# Designing a minibinder for a phage tail assembly protein

The target is a phage tail assembly protein from Oligoflexus sp.

Target sequence: MEIKLKWPFEHEGTRYESIKVPDYIQVGHRRIYAKSKDLEKEDAGITLCAALCEIPEAAFDRLSLDDFEKLTGAVRDLFNSAGQKKQKSQPKKETSRGS

Starting binder sequence: SNSLSASIAEQGARLVLDLAKVIIIQYLQEGDEDEAREVVKDAKKFVRKLGSKELAEAFRRDVKAILKENGSDIDYDEVQ

Folding the sequences together gives this model.
């Protein structure tokens, strides 16, 4: 999933116009949690998001607040969908209602 | 130290807790009860550092539900 930035920025010669959020949680993403849980609350979310999206933390500091909130919303949606869909293998579109 | 900075920290902390819940579910579904217990232990330590009783109570409620729904014998309140 790609998040288009309202306020693009440059960092160390790279221009960031969008940020890619993974479509699903991989085994390697467990290490991101392990790293983030040991940080102070002020840093933990930034480290988590930067690692998940594979961008440098220093570049992440240049995000606008609007784009930060858009990105964290998308990451939260990713985590919520991962927690729900792992419980069930079948689609919830199964409707046996006789109306 | 302003309210905006506190909001950013809170949003980030919620994401860490949300990821912890995903990982707990994954380990439980894989049958890795010891690994799930370790994630619960680490997450409890993290949430205590946040200093938010609201987040701590919400996280406790959510994880207890996850453990029950996945048939785990892990007792959240017993994990240290």

All structures and outcomes here come from comparing computed models, and none is measured.

## The binder's first helix and its flanks

After Q11L+L15V+S52N, does the binder bind more or less avidly? Its Gln11 hydrogen-bonds to target Thr72, its Leu15 rests on target Thr72, Val75 and Arg76, and its Ser52 makes no lasting contact.

Result: Apparently neither; predicted binding is about the same, so the starting design remains the baseline. Binder Leu11 trades the hydrogen bond for packing against target Phe68 and Glu69, while Val15 leaves target Val75 and reaches Leu48, Cys49 and Phe79. Gains and losses may cancel.

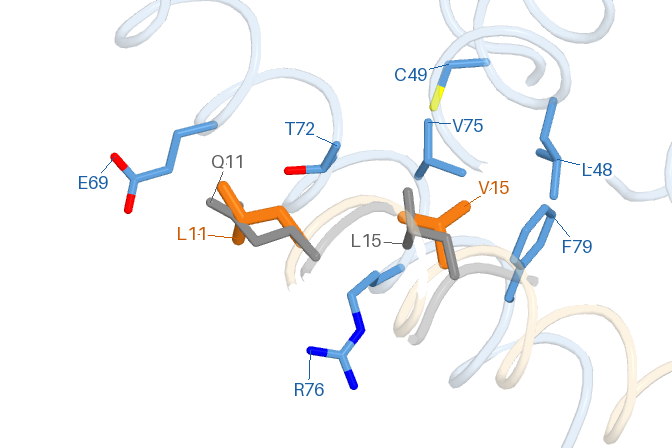
L15V and Q11L near target Leu48, Glu69 and Thr72, with old side chains gray, new ones orange and target residues blue. Each close-up shows one of several predicted models, with close polar atoms joined by dashes; only those that persist from model to model count as bonds in the text.

Should I worry that L4K+R14I+K49R might wreck binding? Binder Leu4 touches target Leu65, binder Arg14 has no steady partner, and binder Lys49 hydrogen-bonds to the backbone of target Leu39.

Result: No, binding is predicted to improve, and this mutant becomes the baseline. Binder Lys4 loses its contact, but Ile14 lies against target Arg76, which gains a salt bridge to binder Asp18. Binder Arg49 bonds to the backbones of target Lys37 and Leu39. Removing a positive charge beside Arg76 may contribute.

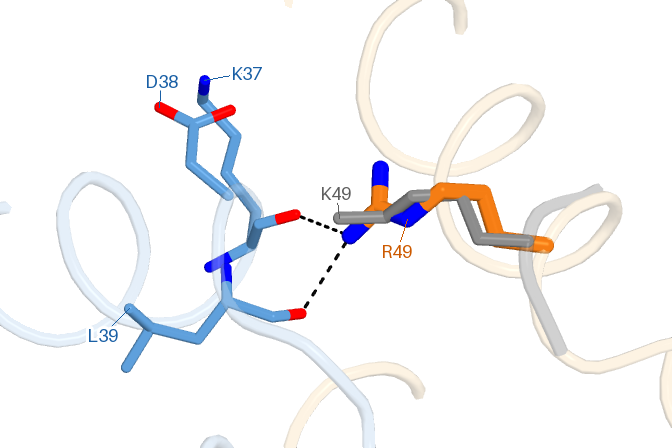
K49R beside target Lys37, Asp38 and Leu39.

Could you tell me whether I14W+L19Y+D42Q improves or spoils binding? Binder Ile14 touches target Arg76, Leu19 meets target Tyr33, Leu48 and Phe79, and Asp42 forms a salt bridge with target Lys37.

Result: It spoils predicted binding badly. Binder Trp14 keeps its partner, but Tyr19 reaches the backbone of target His29 and Arg30, Gln42 loses the salt bridge, and the binder shifts. Tyrosine may be too bulky for the original fit.

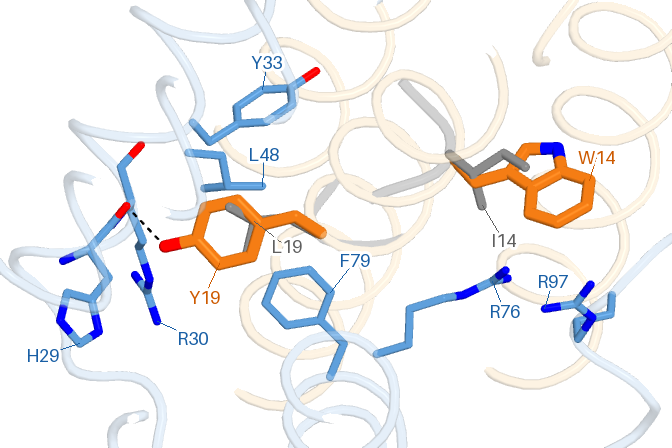
L19Y and I14W with target His29, Tyr33, Arg76 and Phe79.

What would I23L+Q26M+L28I do to target engagement? Binder Ile23 lies against target Arg30 and Tyr33, Gln26 hydrogen-bonds to target Arg30, and Leu28 has a backbone hydrogen bond to target Lys93.

Result: Essentially no change is predicted, and the baseline stays. Binder Leu23 keeps the same partners, Met26 only grazes the target, and Ile28 has no steady contact. The lost hydrogen bonds may be worth little.

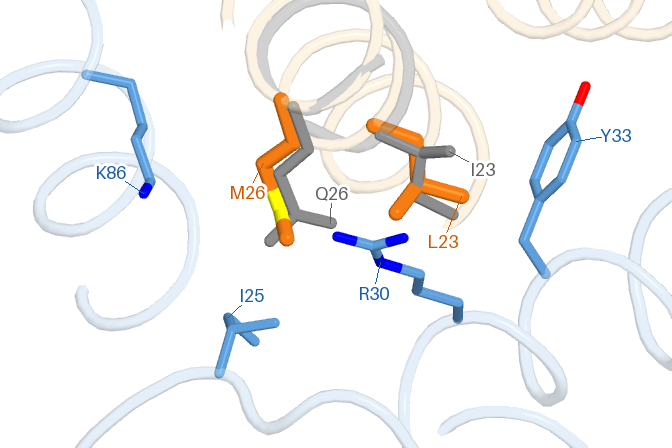
I23L and Q26M near target Arg30, Tyr33 and Lys86.

Is binding more or less avid after V16N+R49G? Binder Val16 sits among target Tyr33, Ala44 and Leu48, while binder Arg49 bonds to the target backbone at Lys37 and Leu39.

Result: Less avid, by prediction. Binder Asn16 adds hydrogen bonding to target Ser36, but Gly49 holds nothing, and binder Phe46 loses target Lys37. Burying a polar amide, losing the arginine's grip, or both could explain the decline.

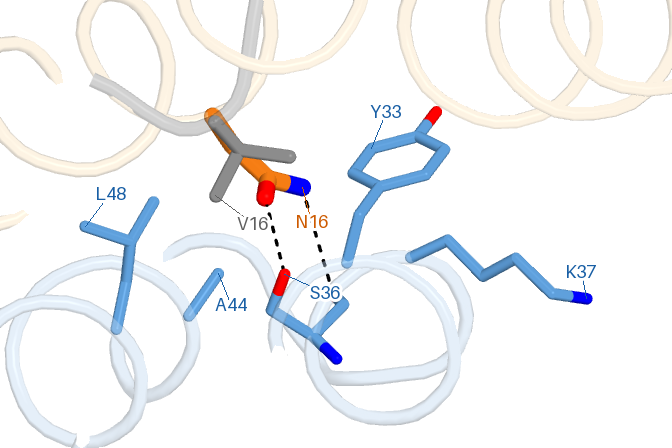
V16N among target Tyr33, Ser36, Ala44 and Leu48.

## The ends of the first helix

Is there reason to fear that S3L+Q26E+K64I harms binding? Binder Gln26 hydrogen-bonds to target Arg30; binder Ser3 and Lys64 have no stable contacts.

Result: No, predicted binding is enhanced, and these substitutions join the baseline. Binder Glu26 forms a salt bridge with target Arg30 and a hydrogen bond with target His29, which binder Leu19 now touches too. Binder Leu3 and Ile64 make no steady contact here, so charge pairing is the likeliest explanation.

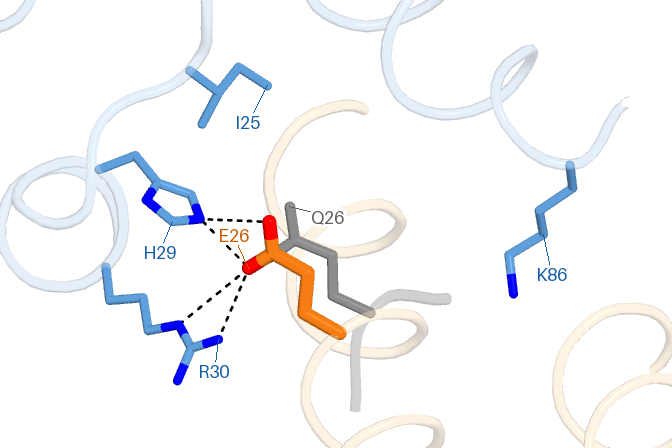
Q26E with target His29, Arg30 and Lys86.

Would you say I8P+E69A helps or hurts binding? Binder Ile8 rests on target Leu65 and Phe68, while binder Glu69, in the third helix, has no regular partner.

Result: It is predicted to help, and the mutant is the new baseline. Binder Pro8 keeps the same partners, and Ala69 just brushes target Gln87. Proline is often tolerated near the start of a helix, but the contacts do not explain the gain.

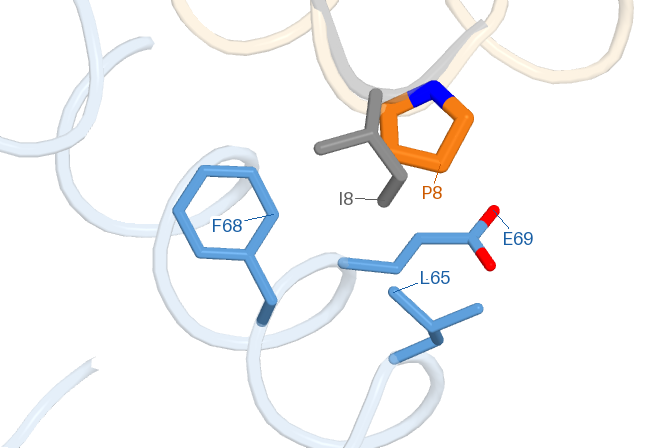
I8P beside target Leu65 and Phe68.

What follows for engagement from L3S+L15F+E26L? Binder Leu3 now touches target Arg76, and Leu15 meets target Leu48, Thr72, Val75 and Arg76. Binder Glu26 bonds to target His29 and pairs with Arg30 and Lys86.

Result: Far weaker engagement is predicted. The binder cannot be placed reliably, so its new contacts are unknown. Crowding at position 15 and the missing charge at 26 are plausible causes.

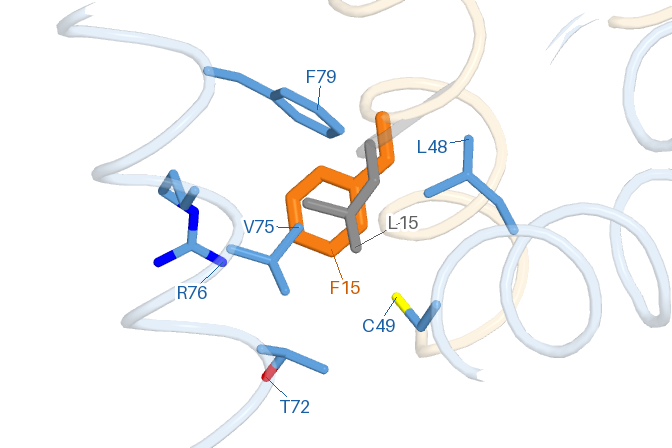
L15F with target Leu48, Thr72, Val75 and Arg76.

## The nonpolar face of the first helix

Does L15I+V16I+L19V make binding more or less avid? Binder Leu15 spans target Leu48, Thr72, Val75 and Arg76; Val16 meets target Tyr33, Ala44 and Leu48; and Leu19 meets target His29, Tyr33 and Phe79.

Result: Much less avid in the model. Binder Ile15 loses target Leu48, Val19 exchanges target His29 for Leu48, and binder Asp18 leaves target Phe79. Binder Ile16 keeps its partners. All the substitutions stay nonpolar, which suggests that shape matters here.

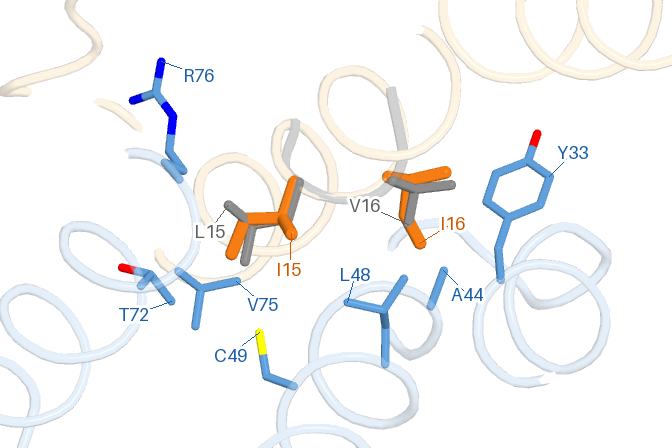
L15I and V16I against target Tyr33, Leu48 and Val75.

Should I be concerned about I23V+R48E? Binder Ile23 contacts target His29, Arg30 and Tyr33, while binder Arg48 has no steady contact.

Result: Yes, binding is predicted to worsen. Binder Val23 retains only target Arg30, and binder Glu48 finds no partner. Valine is probably too short for this site, though the charge reversal may also count.

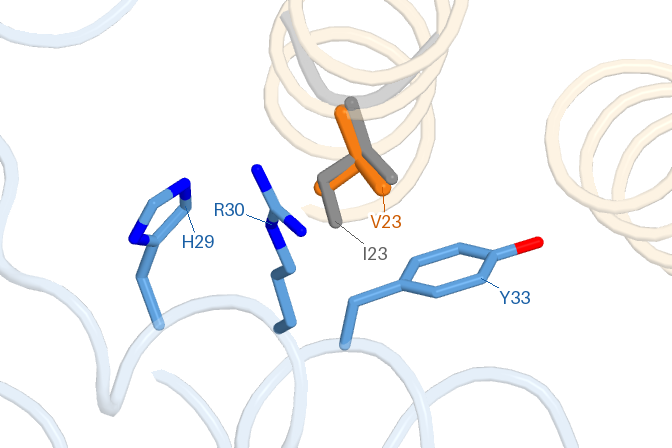
I23V near target His29, Arg30 and Tyr33.

Can you say whether G12V+A20I+I25F improves or spoils binding? Binder Gly12 skims target Gly45, Phe68 and Thr72, binder Ala20 touches target Tyr33, and binder Ile25 meets target Gly83 and Gln87.

Result: It is predicted to spoil binding severely, leaving no dependable bound arrangement. Every substitution adds bulk, and the small residues at 12 and 20 may be what lets the helix approach closely.

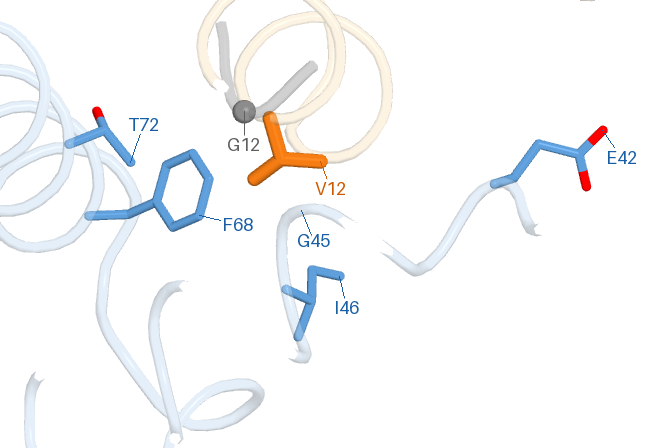
G12V facing target Gly45, Phe68 and Thr72.

## Around target His29 and Arg30

How would P8I+E26Q affect engagement? Binder Pro8 sits on target Leu65 and Phe68, and binder Glu26 engages target His29, Arg30 and Lys86.

Result: Weaker engagement is expected. Binder Ile8 has the same partners, but Gln26 keeps only a hydrogen bond to target Arg30, and binder Leu19 and Ile23 both lose target His29. The lost salt bridges probably matter, although position 8 may share the responsibility.

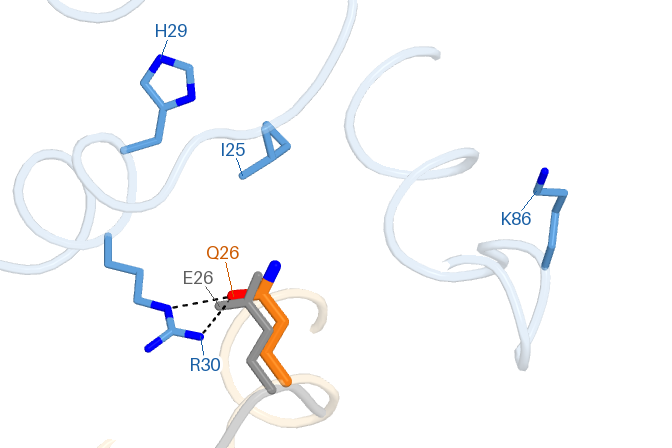
E26Q beside target His29, Arg30 and Lys86.

With L19F+E26S+A43M, is the target held more or less avidly? Binder Leu19 touches target His29, Tyr33 and Phe79, Glu26 bridges target Arg30 and Lys86, and Ala43 grazes target Tyr33.

Result: Far less avidly, by prediction. Binder Phe19 additionally reaches target Ile25, Ile32 and Leu48, and binder Met43 lies on target Tyr33 and Lys37. However, binder Ser26 forms no salt bridge, and Ile14, Leu15 and Val16 all lose packing. The larger side chains may gain contact at their neighbors' expense.

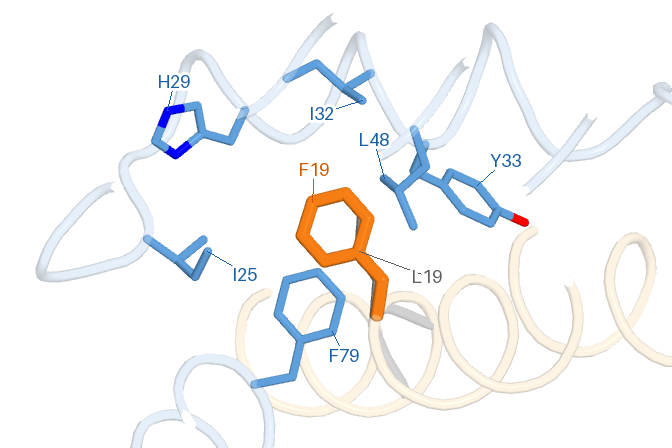
L19F among target His29, Ile32, Tyr33 and Phe79.

Need I worry about L19G+E26D+R49Y? Binder Leu19 nestles against target His29, Tyr33 and Phe79, Glu26 pairs with target Arg30 and Lys86, and Arg49 holds the target backbone at Lys37 and Leu39.

Result: Yes, predicted binding worsens sharply, and no trustworthy placement emerges. Glycine removes a central side chain and tends to loosen helices, aspartate shortens the acid's reach, and tyrosine cannot copy arginine's bonding. Any of these could contribute.

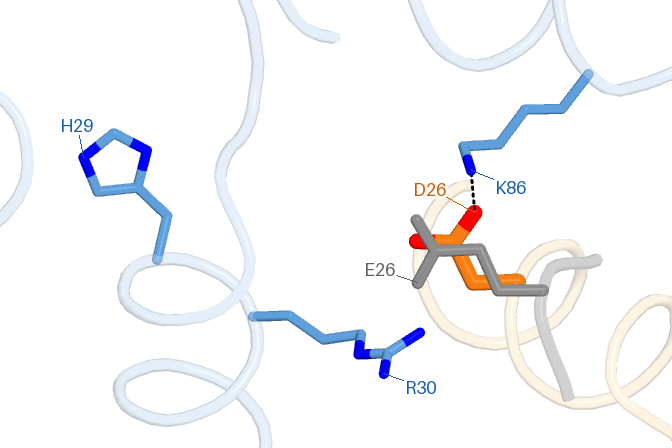
E26D with target His29, Arg30 and Lys86.

Could you let me know whether I23V+E26P+Q29R helps or harms binding? Binder Ile23 touches target His29, Arg30 and Tyr33, Glu26 engages target His29, Arg30 and Lys86, and Gln29 bonds to the backbone of target Lys86.

Result: It harms modelled binding. Binder Val23 loses target His29, and neither Pro26 nor Arg29 of the binder keeps a steady contact. The lost polar contacts probably matter, and proline this far into a helix may strain it.

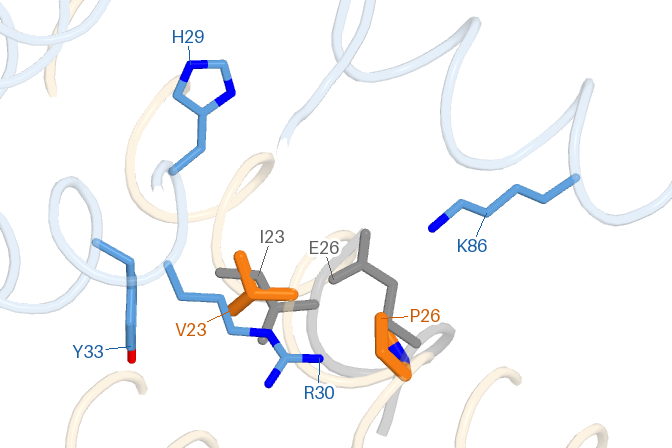
I23V and E26P near target His29, Arg30, Tyr33 and Lys86.

## The rim and the target's Glu69 to Gln87 stretch

What consequence does Q11R+A43S+L50V have for engagement? Binder Gln11 now rests on target Glu69, Ala43 lightly touches target Tyr33, and Leu50 meets target Lys41.

Result: Stronger engagement is predicted, and the mutant becomes the baseline. Binder Arg11 hydrogen-bonds to target Thr72 and the backbone of target Glu69. Binder Ser43 bonds to target Tyr33, and Val50 adds a backbone hydrogen bond to target Lys41. These polar contacts plausibly share the credit.

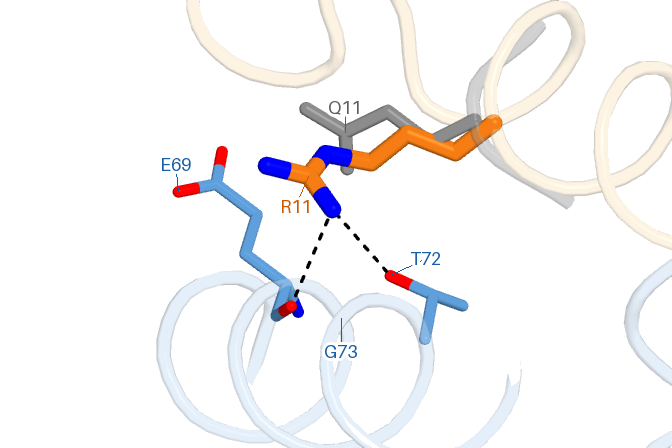
Q11R beside target Glu69, Thr72 and Gly73.

After S52R+A69K+S72A, is binding more or less avid? Binder Ser52 and Ser72 sit in loops without lasting contacts, and binder Ala69 brushes target Gln87.

Result: Apparently neither; computed binding looks unchanged, and the baseline is kept. Binder Lys69 settles against target Gln87, while binder Arg52 and Ala72 stay unengaged. These positions seem peripheral.

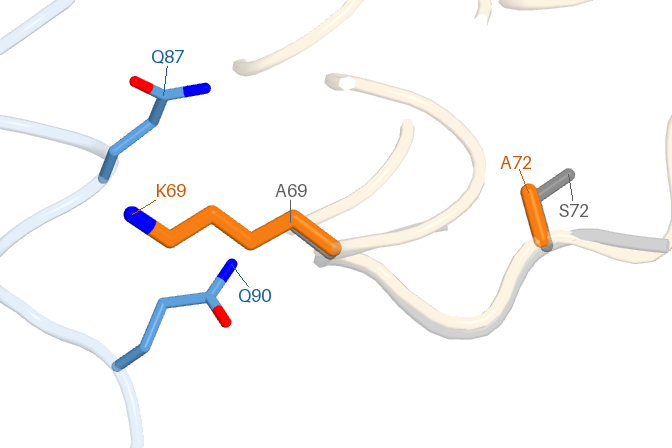
A69K and S72A with target Gln87 and Gln90.

Might L3F+L15Y+A69V wreck binding? Binder Leu3 touches target Arg76, Leu15 lies on target Thr72, Val75 and Arg76, and Ala69 skims target Gln87.

Result: Yes, a large loss is predicted. Binder Tyr15 reaches target Leu48 and Cys49 and bonds to Thr72, but leaves Val75. Binder Phe3 and Val69 have no steady partners, and binder Ser1, Pro8 and Leu19 lose contacts. The ring at 15 may disturb how the helix sits.

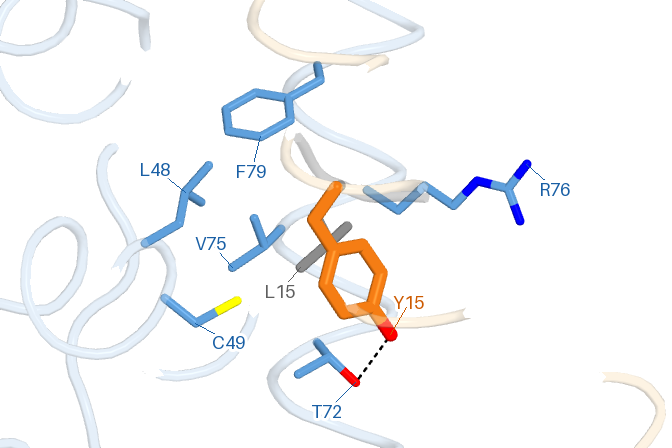
L15Y among target Leu48, Cys49, Thr72 and Val75.

May I ask whether L3I+A9Q+D18R improves or spoils binding? Binder Leu3 touches target Arg76, Ala9 meets target Lys41 and Glu42, and Asp18 pairs with target Arg76 while resting on Phe79.

Result: It greatly spoils predicted binding, and the binder's position becomes uncertain. Arginine at 18 would replace attraction to target Arg76 with repulsion, and glutamine may crowd position 9.

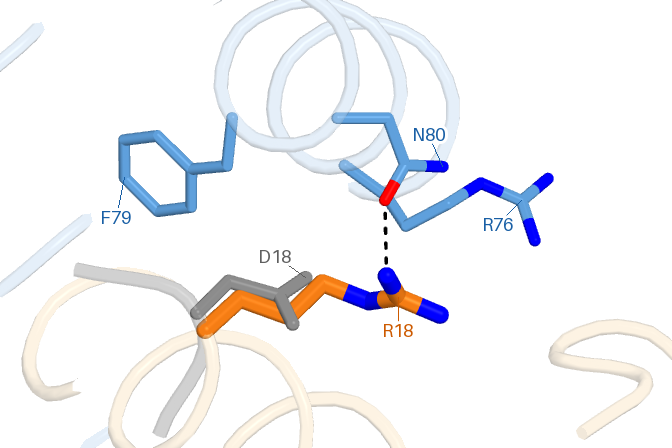
D18R near target Arg76, Phe79 and Asn80.

## The whole interface

The best design carries S3L+L4K+I8P+Q11R+R14I+Q26E+A43S+K49R+L50V+K64I+E69A. It is predicted to bind far better than the starting design, with a confidently modelled interface.

Final binder sequence: SNLKSASPAERGAILVLDLAKVIIIEYLQEGDEDEAREVVKDSKKFVRRVGSKELAEAFRRDVIAILKANGSDIDYDEVQ

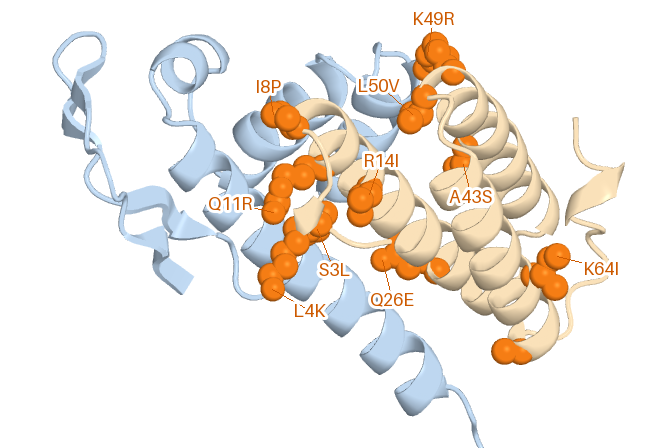
The final complex, with the target pale blue, the binder pale orange and side chains that differ from the start as orange spheres.

What does this target want from a binder? Every mutant combines substitutions, so preferences at single positions are inferences. The predictions favor a closely fitted aliphatic face on the first helix: binder Leu15, Val16, Leu19 and Ile23 against target His29, Tyr33, Leu48, Val75 and Phe79, with small residues at binder positions 9, 12 and 20.

Around that face, they favor acids opposite the target's basic residues, notably binder Glu26 by target Arg30 and Lys86, Asp18 by target Arg76, and Asp42 by target Lys37. They also favor binder Pro8, an uncharged Ile14, and hydrogen-bond donors in Arg11, Ser43 and Arg49.

The predictions argue against aromatic rings at binder positions 15 and 19, smaller residues at 19 and 23, a polar residue at 16, and giving up the salt bridges. Touching more of the target does not by itself improve predicted binding, particularly when neighboring residues lose their fit.